# Side-chain swaps in a nanobody against a NOP52 variant

The target was a nucleolar protein NOP52 variant from Hypocreales, possibly a single domain of it: MAATALPFIRNLASSNSKLRTQSISTLESYLSTRQTLPRDEAQKLWTGLFYALWMSDRARAQQHLADRIASLAPPDAGLESWYASFWEVISRQWSSIDALRLDKFLLLVRRLLAAQVRWAVRSGEFGLVAGVLKC

The starting nanobody (VHH) was: QVQLQESGGGLVQAGGSLRLSCAASGRASSVNHMAWFRQTPGKEREFVAAIAWRSRGTLYADSVKGRLTISRGNAKNTVSLQMNVLKPDDTAVYYCAAFTHSDDDYVYYWGQGTQVTVSS

Computed backbone of the complex, before any changes:
């Protein structure tokens, strides 16, 4: 329930690196225990992460932040909701990405797709990525 | 050292419109984006909308998309928030913010806020 109180958006865009690290670590711990991840909760989390990445624009911080976000995942039982929500949010908000922000979002997209493919391979269920490819 | 002053808040009936404005002064030339946040008592500040300064790209919270529009104002170093089809849930103090470079890092500078009240 507390995930919808998105204070980490401000902290992820903060110049204070300790606050940025703490917010990501808090979310990482939260996700690590979520065997059930409702779709609308996952959408709110991805929406907040999208805002945080959009608002960050230091070159080194942008690449590091995108890599950290790409590594976030719940246990396998929650991954379908996690990945589906990512694609919904990224497509809905894609027009917000200007040229200065494009590279970090492309990095995020490539990393999330690779993670989803690795999940499909280890689970033997290639249908888990079929919807993304039809687009 | 960016100073922000909001204006345009007030009381409006549900379904009505309001236009907020925010003027930036000081070292506004390094602004990356400007944004509006809002806060109701007992809750944390909530992102509303942002506009990238160079590209004019915009970003909106889902709860306001299609009803609120952020834009660069006519006056230099201003941003506006056009608020249409207002709902009682939009009642809040609205804060203007500028995300700008200071030394080697980026920080938000905040205005004092302007109250928007939407009556049913």
């Amino acid at each position: 329930m507390a995930a919808t109180a998105l204070p980490f958006i401000r902290n992820l865009a903060s110049s204070n690196s300790k606050l940025r690290t703490q917010s990501i670590s808090t979310l990482e711990s939260y996700l690590s225990t979520r065997q059930t991840l409702p779709r609308d909760e996952a959408q709110k989390l991805w929406t907040g992460l999208f805002y945080a990445l959009w608002m960050s624009d230091r070159a080194r911080a942008q690449q590091h932040l995108a890599d950290r976000i790409a590594s976030l995942a719940p246990p396998d039982a929650g991954l379908e909701s996690w990945y589906a929500s990512f694609w919904e949010v990224i497509s809905r908000q894609w027009s917000s990405i200007d040229a200065l922000r494009l590279d970090k979002f492309l990095l995020l997209v490539r990393r999330l797709l690779a993670a989803q493919v690795r999940w499909a391979v280890r689970s033997g269920e290639f249908g888990l990525v079929a919807g993304v490819l039809k687009c | 050292q960016v100073q922000l002053q909001e204006s345009g808040g007030g009381l409006v009936q549900a379904g009505g419109s309001l236009r907020l404005s925010c003027a930036a002064s000081g070292r506004a030339s390094s602004v990356n984006h400007m944004a509006w946040f809002r806060q109701t008592p007992g809750k944390e500040r909530e992102f509303v909308a942002a506009i990238a300064w160079r590209s004019r790209g915009t970003l909106y919270a889902d709860s306001v998309k299609g009803r609120l529009t952020i834009s660069r104002g006519n006056a230099k170093n201003t941003v506006s928030l056009q608020m249409n089809v207002l709902k009682p849930d939009d009642t809040a103090v609205y804060y203007c913010a500028a995300f700008t470079h200071s030394d080697d890092d980026y920080v938000y500078y905040w205005g004092q806020g302007t109250q928007v009240t939407v009556s049913s």

Residues are numbered sequentially along each chain, not by an antibody scheme. The site on the target centred on a helical patch of Phe50, Tyr51, Trp54 and Met55. On one side lay a loop carrying Asp57 and Arg58, and on the other a stretch from Arg92 to Arg101. All structures and binding outcomes here are computed predictions, with no affinity measurements behind them.

Each round was compared with the baseline, meaning the best design up to that point.

## Round 1: L59I/Y108R

The predicted effect of L59I/Y108R was negative. In CDR2, Leu59 had rested against the target's Phe50, Tyr51, Trp54 and Ser96, while Tyr108 in CDR3 had grazed its Ala13 and Met55. The variant could not be placed reliably, so it was unclear whether the reshaped side chain or the new charge was responsible.

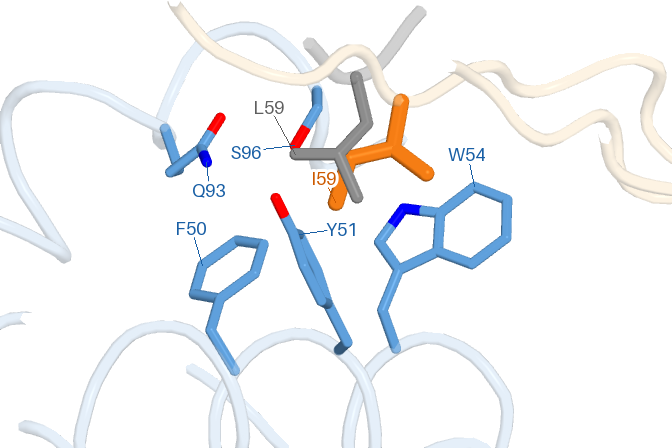
L59I beside target Phe50, Tyr51, Trp54, Gln93 and Ser96, with the old side chain gray, the new one orange and target residues blue. Each close-up shows one of several predicted models, with close polar atoms joined by dashes; the description keeps to bonds found in a majority of the models.

## Round 2: L59W/D105S

L59W/D105S gave a large predicted loss, with no dependable binding geometry. Tryptophan may have been too bulky for leucine's place among the target's aromatic rings. Serine also removed the charge behind binder Asp105's salt bridge to target Arg58.

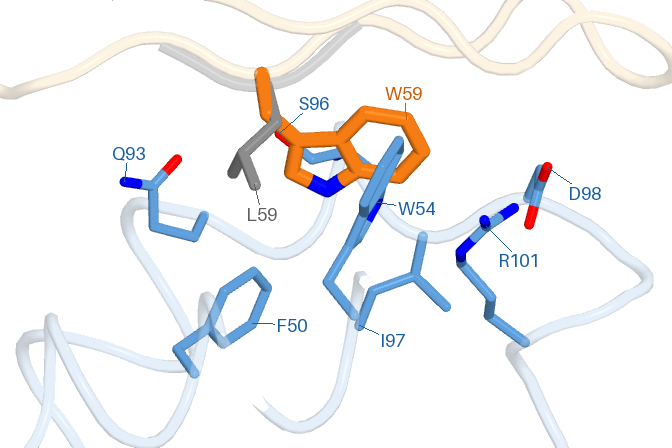
L59W laid onto the earlier design's pose, with target Phe50, Trp54, Ser96 and Asp98 among the residues drawn.

## Round 3: H33W/T58Q

With H33W/T58Q, the modelled interface deteriorated. His33 in CDR1 had sat against target Trp54 and Met55, where a double ring might not fit. Binder Thr58 had hydrogen-bonded to target Ser96 through its backbone, which glutamine could in principle also do. The new pose was too uncertain to test either idea.

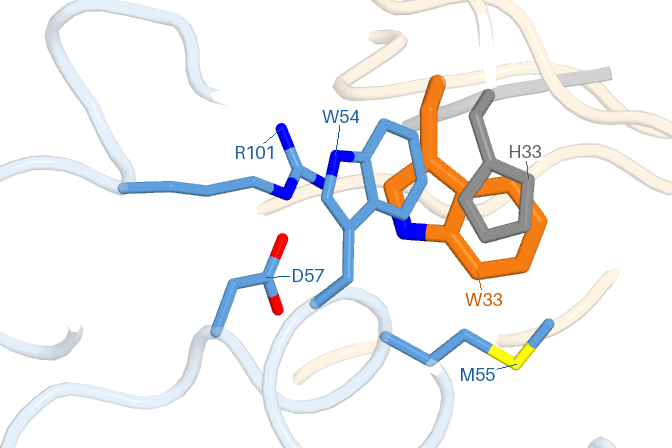
H33W near target Trp54, Met55, Asp57 and Arg101.

## Round 4: R54L/S55G

R54L/S55G was predicted to be deleterious. Binder Arg54 had only brushed target Leu100, but Ser55 had hydrogen-bonded to target Asp98. Glycine has no hydroxyl for that bond, and leucine took away a positive charge near the same aspartate. No trustworthy pose emerged to separate these effects.

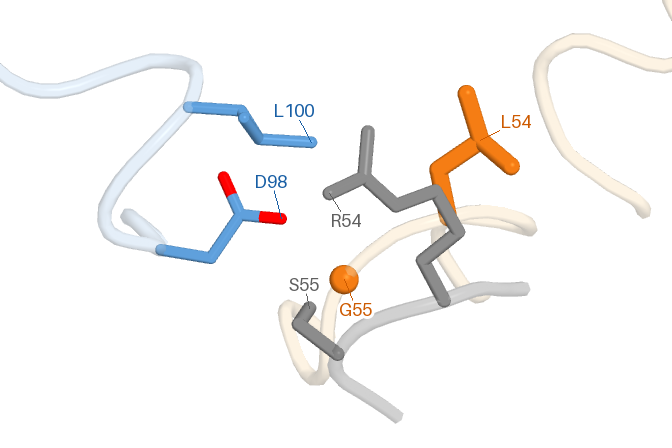
S55G and R54L with target Asp98 and Leu100.

## Round 5: R54L/T58Y

The R54L/T58Y variant was expected to be a weaker binder, and its placement was uncertain. Binder Arg54 was again gone, and a large ring now occupied the position whose backbone had bonded to target Ser96. Neither old contact clearly explained the loss.

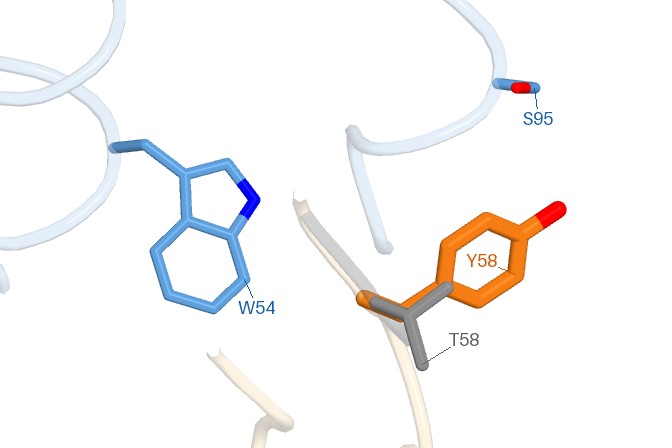
T58Y superimposed on the earlier design's pose, near target Trp54 and Ser95.

## Round 6: S55A/G57D

For S55A/G57D, the predicted effect was strongly negative. Alanine removed the hydroxyl that had bonded to target Asp98. Binder Gly57, previously just touching target Trp54, became an acid close to that same aspartate. Charge repulsion was plausible, though no reliable pose supported it.

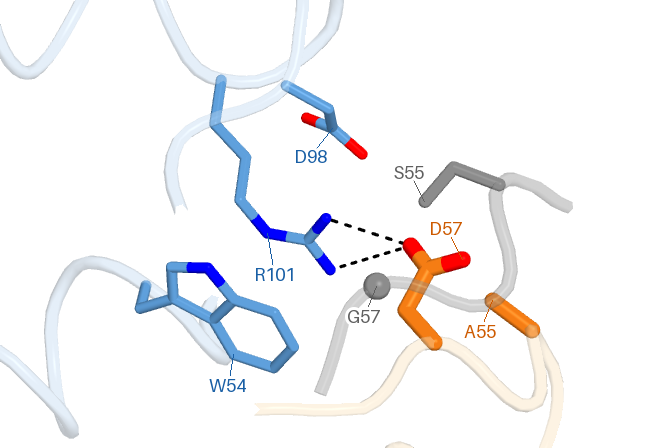
G57D and S55A with target Trp54, Asp98 and Arg101.

## Round 7: A52Y/G57I

A52Y/G57I was predicted to be highly deleterious. Binder Ala52 had lain against target Trp54, with Gly57 at the edge of the same ring. Enlarging both probably crowded this spot, although the variant had no convincing pose to inspect.

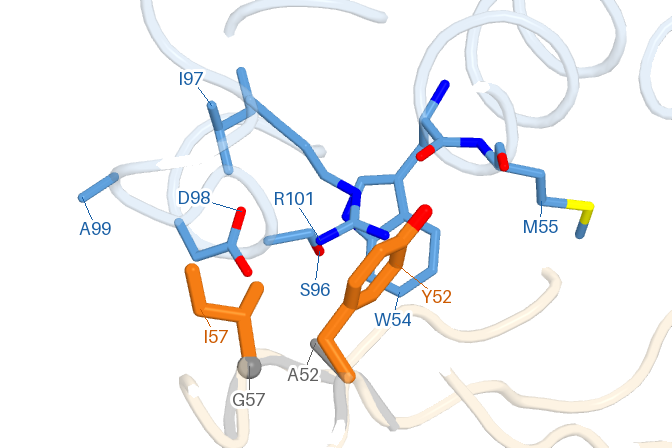
A52Y and G57I overlaid on the earlier design's pose, with target residues including Trp54, Met55, Ser96 and Asp98.

## Round 8: S102T/Y106E

S102T/Y106E brought a predicted gain. In CDR3, Tyr106 had leaned on target Asp57 and Arg58. Glu106 instead formed a salt bridge with target Arg20 and hydrogen bonds to Ser56 and the backbone of Asp57. A carboxylate suits such a cluster of positive charge and hydrogen-bond donors.

Binder Ser102 had lacked a steady contact, and Thr102 only grazed target Arg58. Elsewhere, binder His33 gained a hydrogen bond to target Asp57, and binder Asp105 gained one to target Ser17. The contacts pointed toward the glutamate, but neither swap was tested alone. Both entered the baseline.

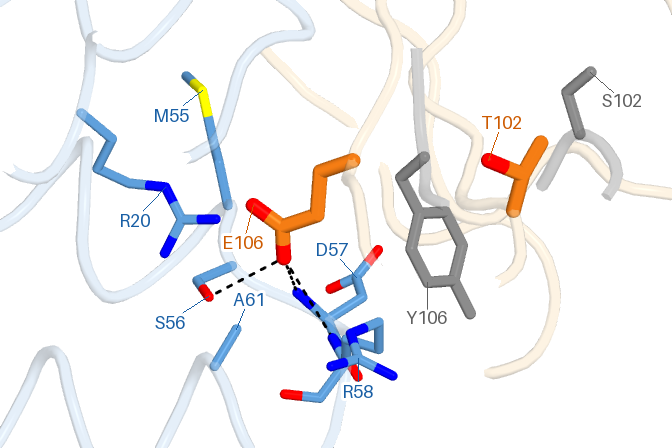
Y106E and S102T with target Arg20, Ser56, Asp57, Arg58 and their neighbours.

## Round 9: S55W

The modelled interface deteriorated with S55W. The tryptophan spread over target Asp98, Ala99 and Leu100 but gave up serine's hydrogen bond to Asp98. Binder Asn32 and His101 gained bonds to target Asp57, while His33 lost its own, and binder Phe99 left target Met55. The added bulk apparently disturbed more than it contributed.

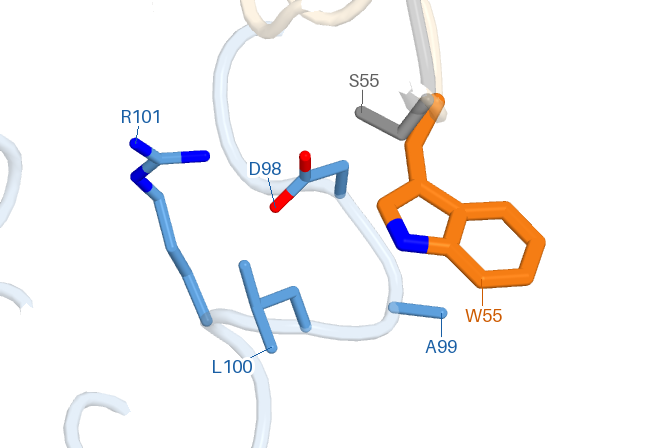
S55W against target Asp98, Ala99, Leu100 and Arg101.

## Round 10: S55G/G57S

S55G/G57S was predicted to be beneficial. Binder position 55 lost its hydrogen bond to target Asp98, but the new Ser57 supplied one and also bonded to the backbone of target Ser96, where Gly57 had made only glancing contacts. Binder Tyr108 also settled onto target Met55.

In effect, the hydroxyl had moved along CDR2. That may explain why S55G fared differently in round 4, where nothing replaced the bond, although Arg54 had changed there too. The pair was carried forward.

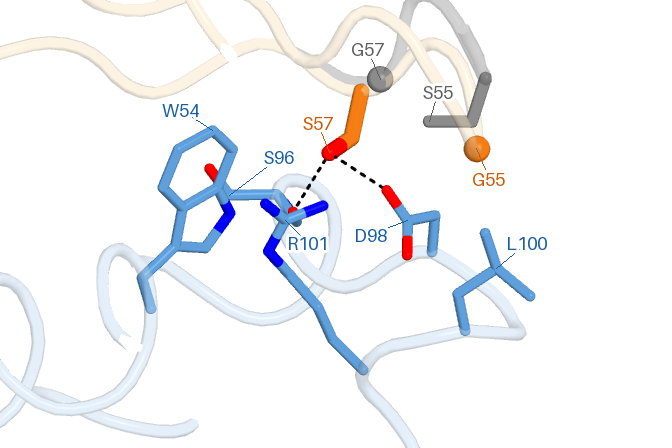
G57S and S55G with target Trp54, Ser96, Asp98, Leu100 and Arg101.

## Round 11: H33S

H33S alone caused a large predicted loss, leaving no credible pose. Serine was probably too small to cover target Trp54 and Met55 as the histidine ring had.

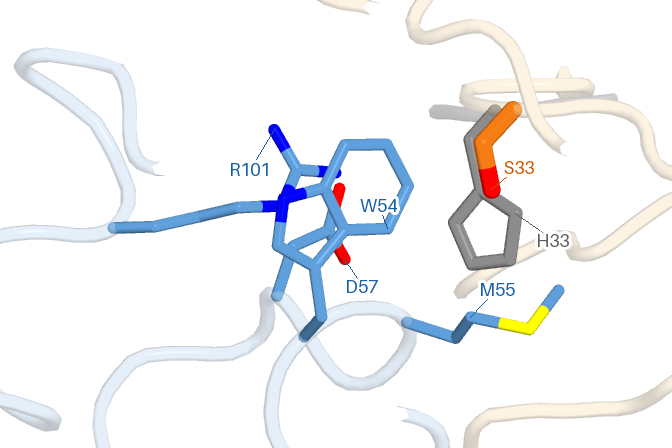
H33S near target Trp54, Met55, Asp57 and Arg101.

## Round 12: R56F/D104E

The predicted effect of R56F/D104E was negative. Binder position 56 only skimmed target Asp98 before and after, while Glu104 gained a backbone hydrogen bond to target Arg58, which Asp104 had scarcely touched. These contacts did not account for the result, though losing a positive charge near Asp98 may have mattered.

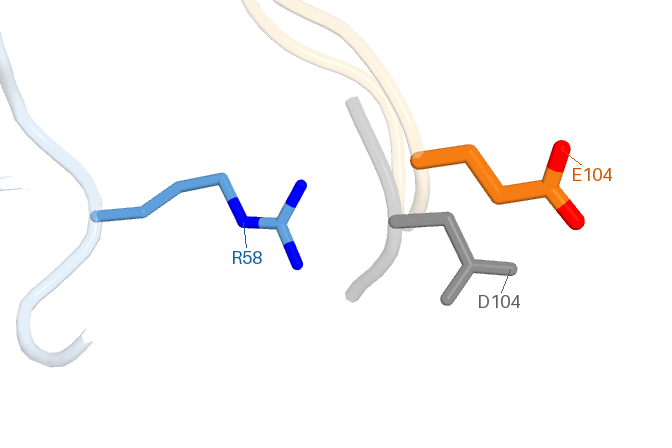
D104E beside target Arg58.

## Round 13: L59I

With L59I alone, the design was expected to be a much weaker binder. Isoleucine kept leucine's partners on the target, Phe50, Tyr51, Trp54 and Ser96, and added Gln93. However, CDR3 lost contacts with target Ser56, Asp57 and Arg58. Isoleucine branches closer to the backbone, which may have altered how the whole nanobody sat. Touching the same residues evidently did not mean fitting equally well.

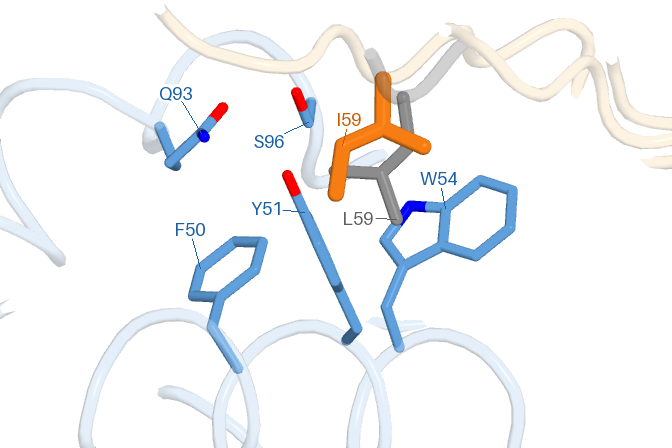
L59I among target Phe50, Tyr51, Trp54, Gln93 and Ser96.

## Round 14: H33N/Y108Q

H33N/Y108Q produced a predicted loss, and the pose shifted. Binder Asn33 traded histidine's packing on target Trp54 and Met55 for hydrogen bonds to Arg101 and the Met55 backbone. Binder Gln108 made no steady contact, whereas tyrosine had lain against target Ser15 and Met55. The new polar bonds seemingly could not make up for two rings leaving a hydrophobic surface.

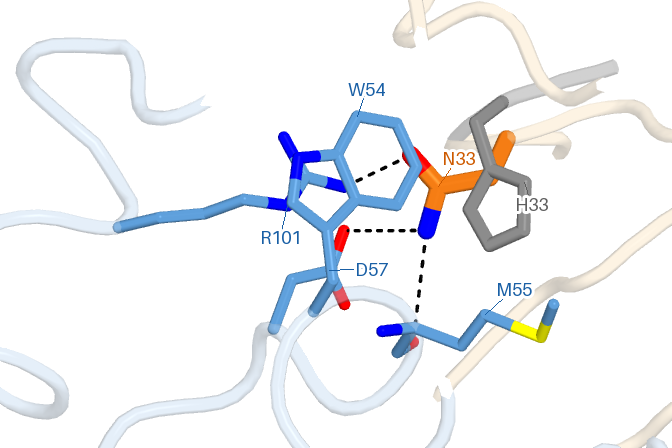
H33N with target Trp54, Met55, Asp57 and Arg101.

## Round 15: V31T

The modelled interface improved with V31T. Neither valine nor threonine at this CDR1 position touched the target steadily, so the contacts offered no explanation. An indirect effect on the loop was possible. The swap joined the baseline.

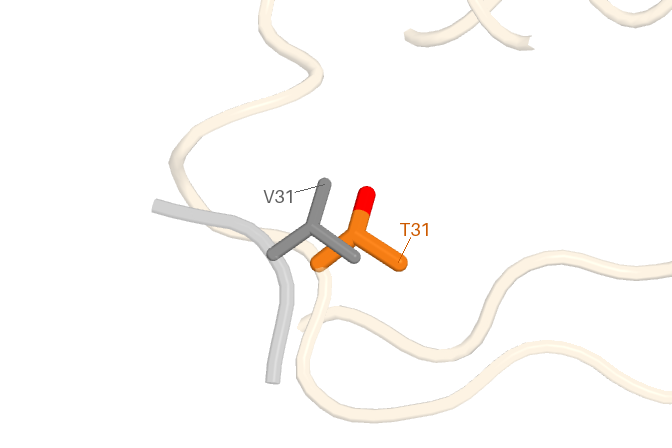
V31T, with no target residue close enough to draw.

## Round 16: R54S/V107I

R54S/V107I was predicted to be strongly deleterious. Binder Arg54 had by now been resting on target Leu100, whereas serine merely grazed Asp98. Binder Ile107 lost valine's faint contact with target Ser15.

Elsewhere, binder Ala52 came off target Trp54, Ser57 lost its bond to target Asp98, and binder Lys43 approached the like-charged target Arg10. New backbone bonds to target Tyr51 did not compensate. The long arginine may have helped seat CDR2, but it was never changed alone.

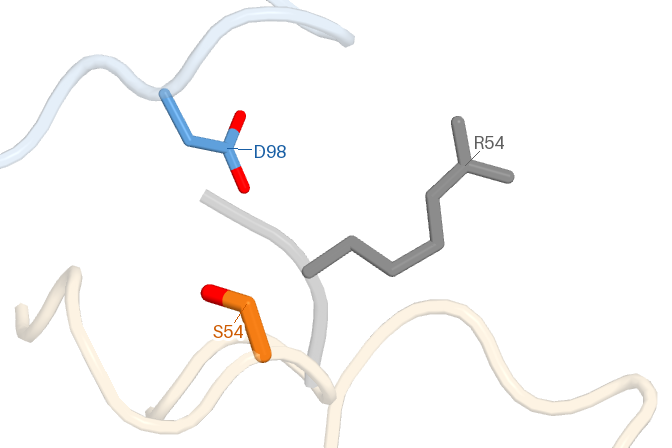
R54S near target Asp98, with the old binder laid onto the new pose.

## The best design

The round 15 design, V31T/S55G/G57S/S102T/Y106E, was best overall: QVQLQESGGGLVQAGGSLRLSCAASGRASSTNHMAWFRQTPGKEREFVAAIAWRGRSTLYADSVKGRLTISRGNAKNTVSLQMNVLKPDDTAVYYCAAFTHTDDDEVYYWGQGTQVTVSS

It was predicted to be a far better binder than the starting nanobody, with moderate confidence in its modelled interface.

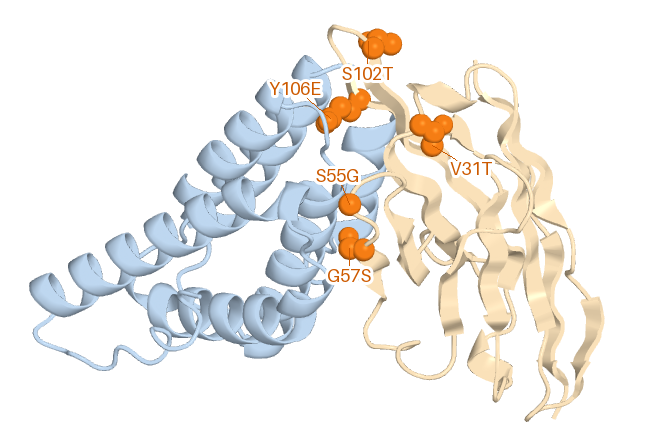
The whole final complex, with the target pale blue, the binder pale orange and side chains differing from the start as orange spheres.

## What this target wants from a binder

The predictions favored closely fitted side chains on the target's Phe50, Tyr51, Trp54 and Met55. Binder Leu59 and His33 had the clearest support, since a single swap at either caused a large predicted loss. Small alanines at binder positions 50 and 52, with Phe47 and Tyr108, completed that cover.

Around this core, the models favored matched polar groups. Binder Glu106 and Asp105 paired with target Arg20, the CDR3 backbone bonded to target Arg58, and framework Asp62 paired with target Arg92. In CDR2, the preferred arrangement was Ser57 bonding to target Ser96 and Asp98, with Gly55 nearby and Arg54 on target Leu100.

The predictions argued against isoleucine at binder position 59, a smaller polar residue at 33 and tryptophan at 55. On weaker evidence from paired swaps, they also disfavored bulk at 52 or 57, an acid at 57, and replacing Arg54 or Tyr108.